User: The target is the endoribonuclease YbeY from Actinomycetota: MLVCIDNRSGEQLPEEELEELALFVLQDQDAPENLELSLSFVTADEIRQLNFDFRGKDAATDVLSFECDDLADAELNVLKPEVFLLGDIVIAPSIARQHALDFGSTLKQELFLIETHGILHLLGYDHLVDADAEAMEAQEDRLLAAWAQYLNKKADG

The starting design is a 64-residue minibinder: MSEEEVAEVLKFLRKEYPKFVKNNPELALGFAKYILDPNFPIELTYKQERALREIKKKVEEYMK

Structure prediction before any mutation:
Amino acid sequence: MLVCIDNRSGEQLPEEELEELALFVLQDQDAPENLELSLSFVTADEIRQLNFDFRGKDAATDVLSFECDDLADAELNVLKPEVFLLGDIVIAPSIARQHALDFGSTLKQELFLIETHGILHLLGYDHLVDADAEAMEAQEDRLLAAWAQYLNKKADG
Amino acid sequence: MSEEEVAEVLKFLRKEYPKFVKNNPELALGFAKYILDPNFPIELTYKQERALREIKKKVEEYMK
């Protein structure tokens, strides 16, 4: 599994932890070992432009995800690809920072949430209806709790 | 949540702002601009959408 980080936001970010979280989530979800994921950190202006171009919404958002290869096709495939490109996750850290202020959390907590959300969305979760949203949110909560425990054990060691 | 459900939750919060927000402080900072300006465009981030679902549950309990 390969996670590629591209930080175009102009902000210093905990990129090693963000990469490790992505691997943690993918391993928990039993993602194939030949999977590749792109994780881009961008300005609010850039994510606003992407949101307009691809979603028709002229507003900045915190996270967007763009599917590349269909995981179901890879599982059914007669010809196994050398690399499975899951997709691209685009995050605006300045929006996440504002949410940390608004909701009384930290930038890391907000980044961990929206990165986990983006990965689950690319893996086929959705939140169009309330029942699916609640299931996806429960997975996010479980993963983030497990991630927090992992970080605590790592710091103690 | 549908756009209609979001609008209804915010309308309730605007109407009950002094009582409900005082008793549920987690609402105040995250949605203040939507509560204070009814003409503010409703374009929620994922974080805001997730938080508003929790608020909707509290509003439903409050109305019982």
């Amino acid at each position: 599994m390969l996670v590629c980080i591209d930080n175009r936001s102009g902000e210093q970010l905990p990129e090693e932890e963000l990469e490790e979280l992505a691997l943690f989530v993918l391993q928990d979800q039993d993602a194939p070992e030949n999977l590749e994921l792109s994780l881009s950190f961008v300005t609010a202006d850039e994510i606003r432009q992407l949101n307009f171009d691809f979603r028709g919404k002229d507003a900045a958002t915190d996270v967007l995800s763009f599917e590349c290869d269909d995981l179901a096709d890879a599982e059914l495939n007669v010809l196994k690809p050398e690399v499975f490109l899951l997709g691209d996750i685009v995050i605006a850290p300045s929006i996440a920072r504002q949410h940390a202020l608004d909701f009384g959390s930290t930038l890391k907590q907000e980044l961990f949430l929206i990165e986990t959300h983006g990965i689950l969305h690319l893996l086929g979760y959705d939140h169009l209806v309330d029942a699916d949203a609640e299931a996806m949110e429960a997975q996010e909560d479980r993963l983030l709790a497990a991630w927090a425990q992992y970080l605590n054990k790592k710091a103690d060691g | 949540m549908s756009e209609e459900e979001v609008a209804e939750v915010l309308k309730f919060l605007r109407k009950e702002y002094p009582k409900f927000v005082k008793n549920n402080p987690e609402l105040a900072l995250g949605f203040a601009k939507y509560i204070l300006d009814p003409n503010f465009p409703i374009e929620l981030t994922y974080k805001q959408e997730r938080a508003l679902r929790e608020i909707k549950k509290k509003v439903e309990e409050y109305m019982k």

How does it sit?

Advisor: Mostly through its fourth helix and the preceding loop. Binder T45, Y46 and K47 gather around target D62, with Y46 reaching H117, H127 and E140. Farther along, binder R50, R53, K56 and K57 meet an acidic stretch from target D130 to D141, while binder F31 and A51 rest against target F103. All structures and outcomes here are computed, not measured.

User: Binder R53 forms salt bridges with target D130 and E137 and lies against A133. How would R53Y change the interaction?

Advisor: It would weaken it, by prediction. The pose shifts, and Y53 finds no lasting contact. A neutral ring probably cannot replace arginine between acidic side chains.

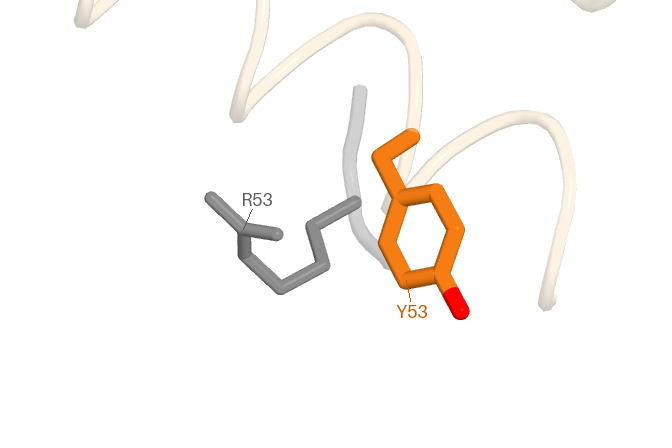
R53Y, with the old binder overlaid on the new pose; close-ups show old side chains gray, new ones orange and target residues, when near enough, blue. In every panel, a dashed line is a polar contact in that particular model; the text goes by what most predictions agree on, which may be fewer bonds.

User: Binder K47 hydrogen-bonds through its backbone to target D62, touches H99 and F103, and pairs with E110. Would K47P bind better or worse than the baseline?

Advisor: Far worse, in the prediction, and no reliable pose emerges. Proline lacks an amide hydrogen and can distort a helix, so it likely disrupts the backbone bond to D62.

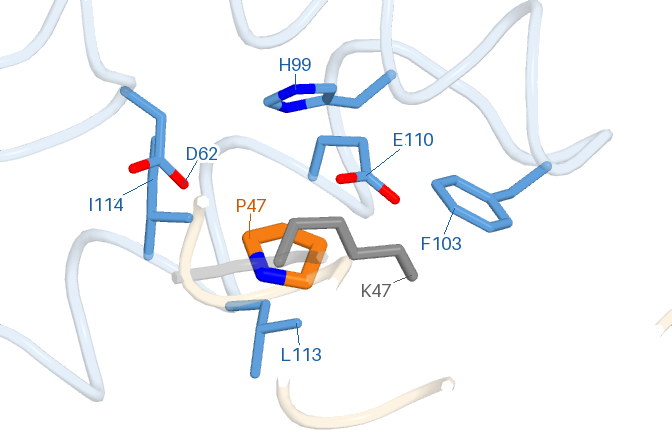
K47P, with target D62, H99, F103 and E110.

User: Binder R50 lies against target L113, bonds to the backbone of E137, and forms salt bridges with E140 and D141. Does R50D bring stronger predicted binding?

Advisor: No, predicted binding weakens. The binder sits differently, with D50 holding no consistent contact. The acidic patch plausibly repels aspartate.

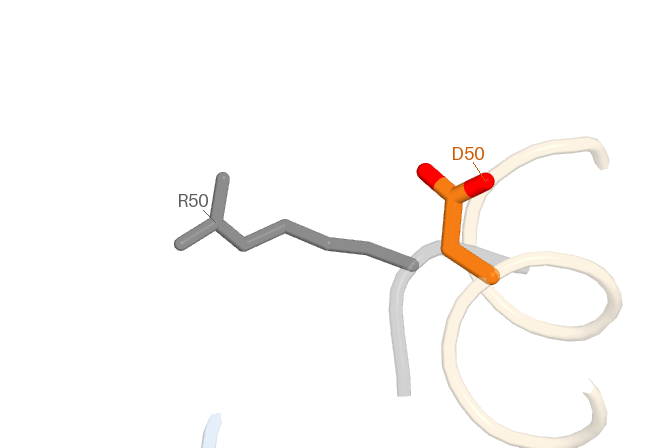
R50D, with the old binder overlaid on the new pose.

User: Binder E43, in the loop, touches target A59. What's the expected outcome of E43D?

Advisor: No meaningful shift. D43 still touches A59, so the shorter acid apparently serves equally well.

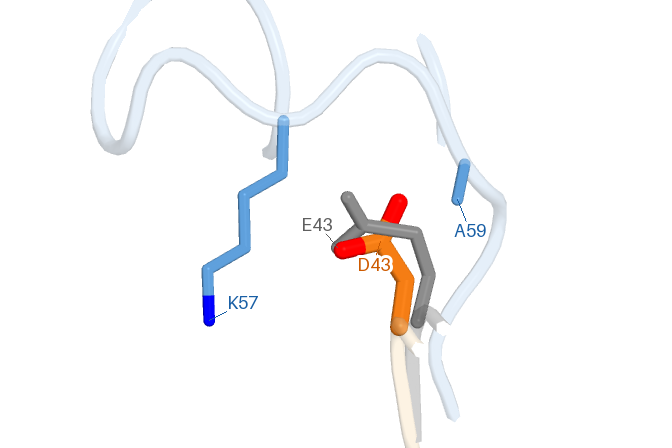
E43D, with target K57 and A59.

User: Back to binder R50, which pairs with target E140 and D141. Is predicted binding preserved in R50N?

Advisor: Yes, essentially, though in a different pose where N50 has no stable partner. Neutral asparagine may escape the repulsion aspartate would meet, but the contacts don't explain why losing the salt bridges costs so little. The baseline keeps R50.

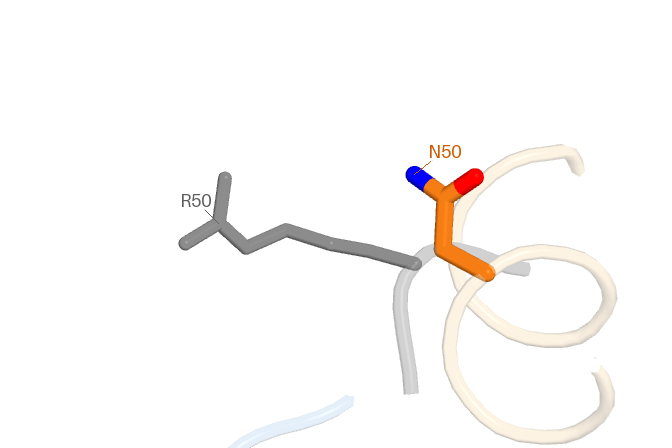
R50N, with the old binder overlaid on the new pose.

User: Binder K47 has its backbone bond to target D62 and salt bridge to E110. Is predicted binding better after K47Q, or not?

Advisor: Not better; about unchanged. Q47 keeps the D62 bond and hydrogen-bonds to target E110 and the backbone of A96. Elsewhere, binder R14 replaces F31 against target F103, among other shifts. The positive charge seems dispensable when the backbone bond and a polar side chain remain.

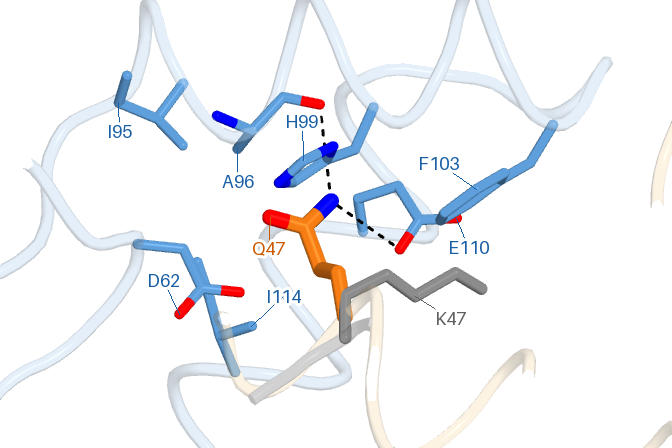
K47Q, with target D62, A96, H99 and E110.

User: Binder K57 forms a salt bridge with target E134. How would K57R change the interaction?

Advisor: It likely wouldn't change its strength, the prediction says. R57 pairs with target E137 instead, apparently an even trade.

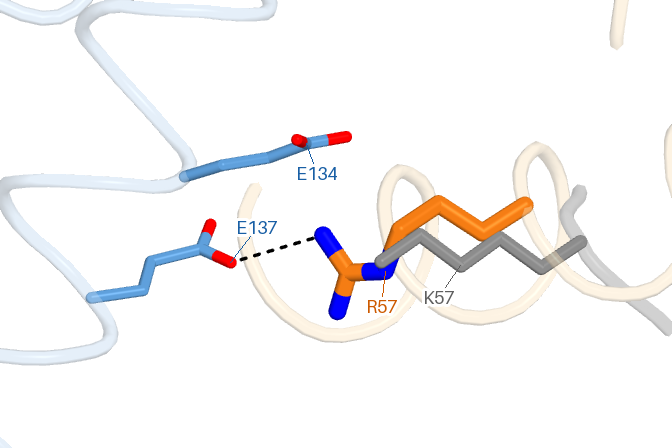
K57R, with target E134 and E137.

User: Binder L44, in the loop, only grazes target T61. Would L44F bind better or worse than the baseline?

Advisor: Better, as modelled, so L44F becomes the baseline. F44 itself makes no persistent target contact. Instead, binder F20 settles against target D102 and F103, and binder N23 hydrogen-bonds to D102, while binder F31 leaves F103 and K56 loses target D130. The effect looks indirect: the larger ring may reposition the binder's second helix.

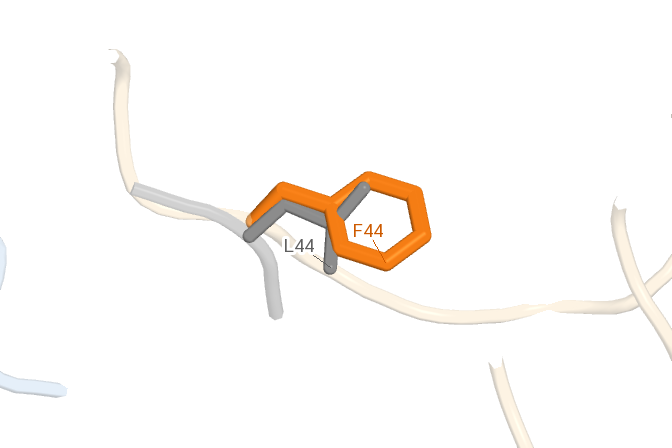
L44F on the binder.

User: In that second helix, K19 just brushes target L101 and D102. Does K19E bring stronger predicted binding?

Advisor: No; it roughly matches the baseline. E19 has no lasting contact. Binder N23 switches from target D102 to the backbone of L101, and N24 lies against D102, while F20's packing on D102 and E49's bond to target H127 disappear. The rearrangement may offset those losses.

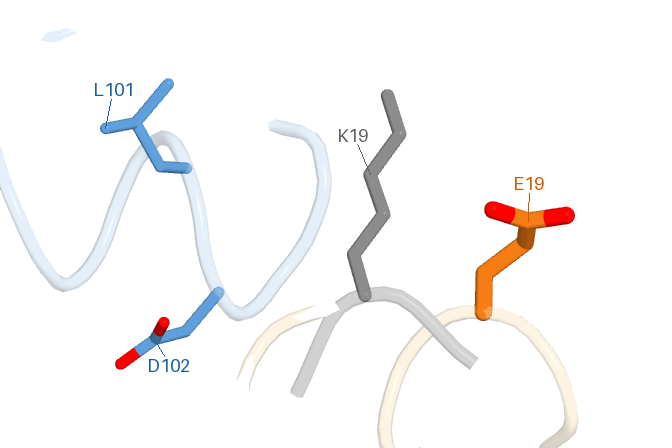
K19E, with target L101 and D102.

User: Binder F20 rests on target D102 and F103, with a backbone-to-backbone hydrogen bond to D102. What's the expected outcome of F20Y?

Advisor: A large reduction. Y20 has no stable hold on the target, and binder N23 and N24 lose their bonds to D102, although F31 returns to target F103. The added hydroxyl may not fit, dislodging this whole patch.

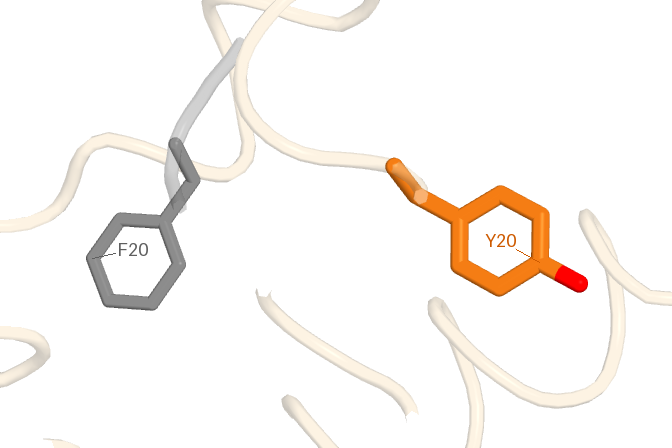
F20Y, with the old binder overlaid on the new pose.

User: With F44 present, binder R50 still touches target L113 and E137 and pairs with E140 and D141. Is predicted binding preserved in R50N on this baseline?

Advisor: No, it's sharply reduced, with no reliable pose. Perhaps this baseline depends more on those salt bridges because it cannot adopt the earlier alternative pose. A swap tolerated in one design need not be tolerated in its successor.

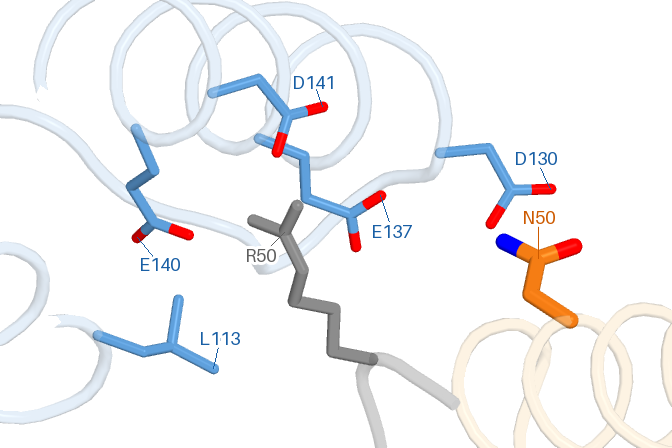
R50N overlaid on the earlier design's pose, with target L113, E137, E140 and D141.

User: Binder E49 hydrogen-bonds to target H127. Is predicted binding better after E49R, or not?

Advisor: Not better; about the same. R49 finds no regular partner, and binder Y46 also loses touch with H127, suggesting that these H127 contacts contribute little.

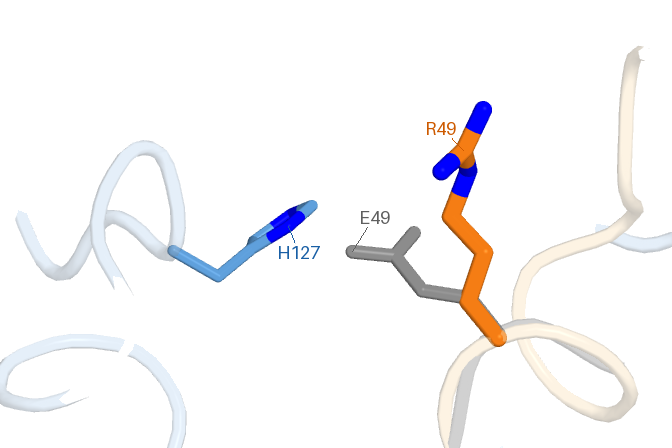
E49R, with target H127.

User: In this baseline, binder E43 forms a salt bridge with the target's K57. How would E43R change the interaction?

Advisor: It would weaken it greatly, by prediction, leaving no dependable pose. Arginine puts a positive charge beside the target's lysine, probably turning attraction into repulsion. That fits the earlier tolerance of aspartate, which kept the negative charge.

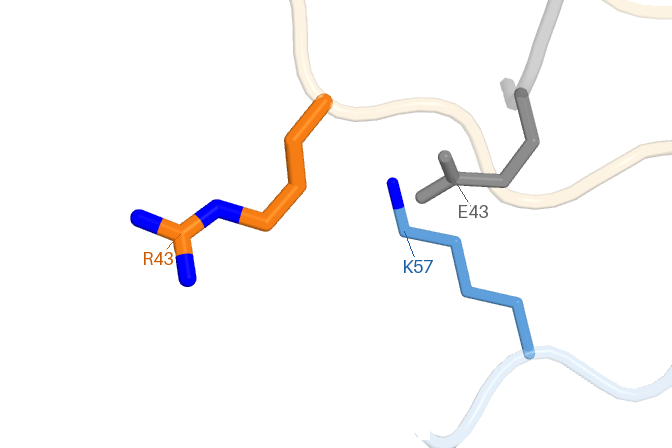
E43R overlaid on the earlier design's pose, with target K57.

User: Binder K19 still only skims target L101 and D102. Would K19N bind better or worse than the baseline?

Advisor: Better, as modelled, so K19N joins L44F in the baseline. N19 nestles against D102. A short, neutral amide may fit there more easily than lysine or glutamate, which are longer and charged.

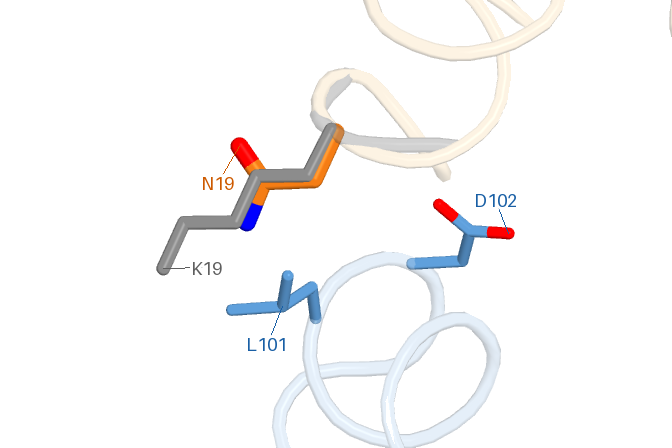
K19N, with target L101 and D102.

User: Binder A51 sits against target F103. Does A51F bring stronger predicted binding?

Advisor: No, predicted binding weakens. F51 still touches F103, but binder F20 loses its packing and backbone bond with target D102, and N23 loses its bond there too. The bulky ring likely crowds the second helix away.

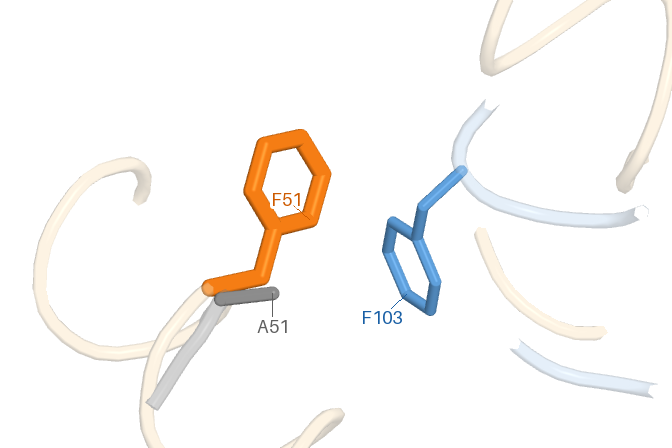
A51F, with target F103.

User: Binder F20 retains its contacts with target D102 and F103. What's the expected outcome of F20H?

Advisor: No meaningful shift. H20 stays against F103 but lets go of D102. Binder N23 and N24 now lie against D102, with N23's hydrogen bond moving to the backbone of target L101, and binder E49 loses target H127. Histidine's compact ring may fit where the longer tyrosine does not.

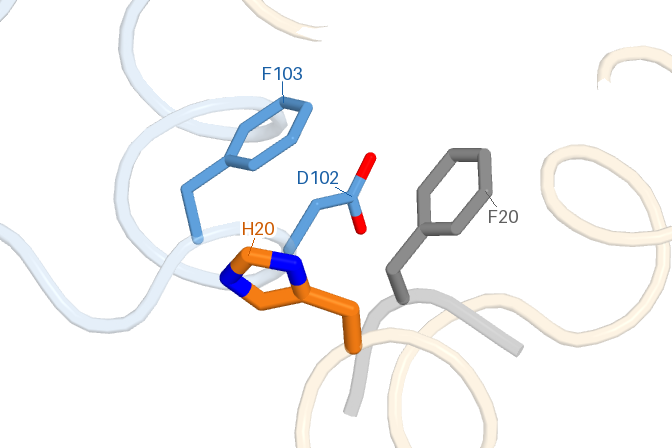
F20H, with target D102 and F103.

User: Which design comes out best overall?

Advisor: K19N/L44F, which is predicted to bind far better than the start, with a confidently modelled interface. Its sequence is: MSEEEVAEVLKFLRKEYPNFVKNNPELALGFAKYILDPNFPIEFTYKQERALREIKKKVEEYMK

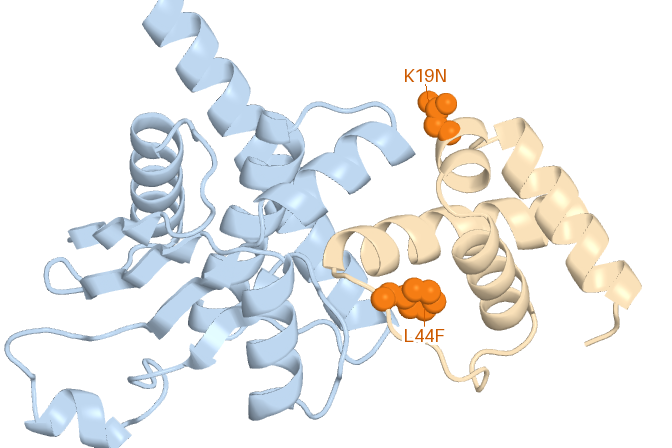
The final complex, with the target pale blue, the binder pale orange and the side chains changed by K19N/L44F as orange spheres.

User: What does this target want from a binder?

Advisor: The predictions favor a fourth helix that offers positive charge to the target's acidic stretch: arginine at binder 50 for E140 and D141, arginine at 53 for D130 and E137, and lysine or arginine at 57. Near target D62, they favor an intact backbone bond from binder 47, with lysine or glutamine reaching target E110. Binder T45 and Y46 also sit in this core, though no variant tests them. Binder 43 suits an acid facing target K57, while 49 looks permissive.

They also favor a second patch around target D102 and F103, with asparagine at binder 19, phenylalanine or histidine at 20, and N23 and N24 as polar partners. Phenylalanine at 44 seems to support this patch indirectly, and a small residue at 51 leaves it room.

The swaps to avoid, by these predictions, are proline at 47, arginine at 43, tyrosine at 20 or 53, phenylalanine at 51, and aspartate at 50, where even neutral asparagine is costly once F44 is present.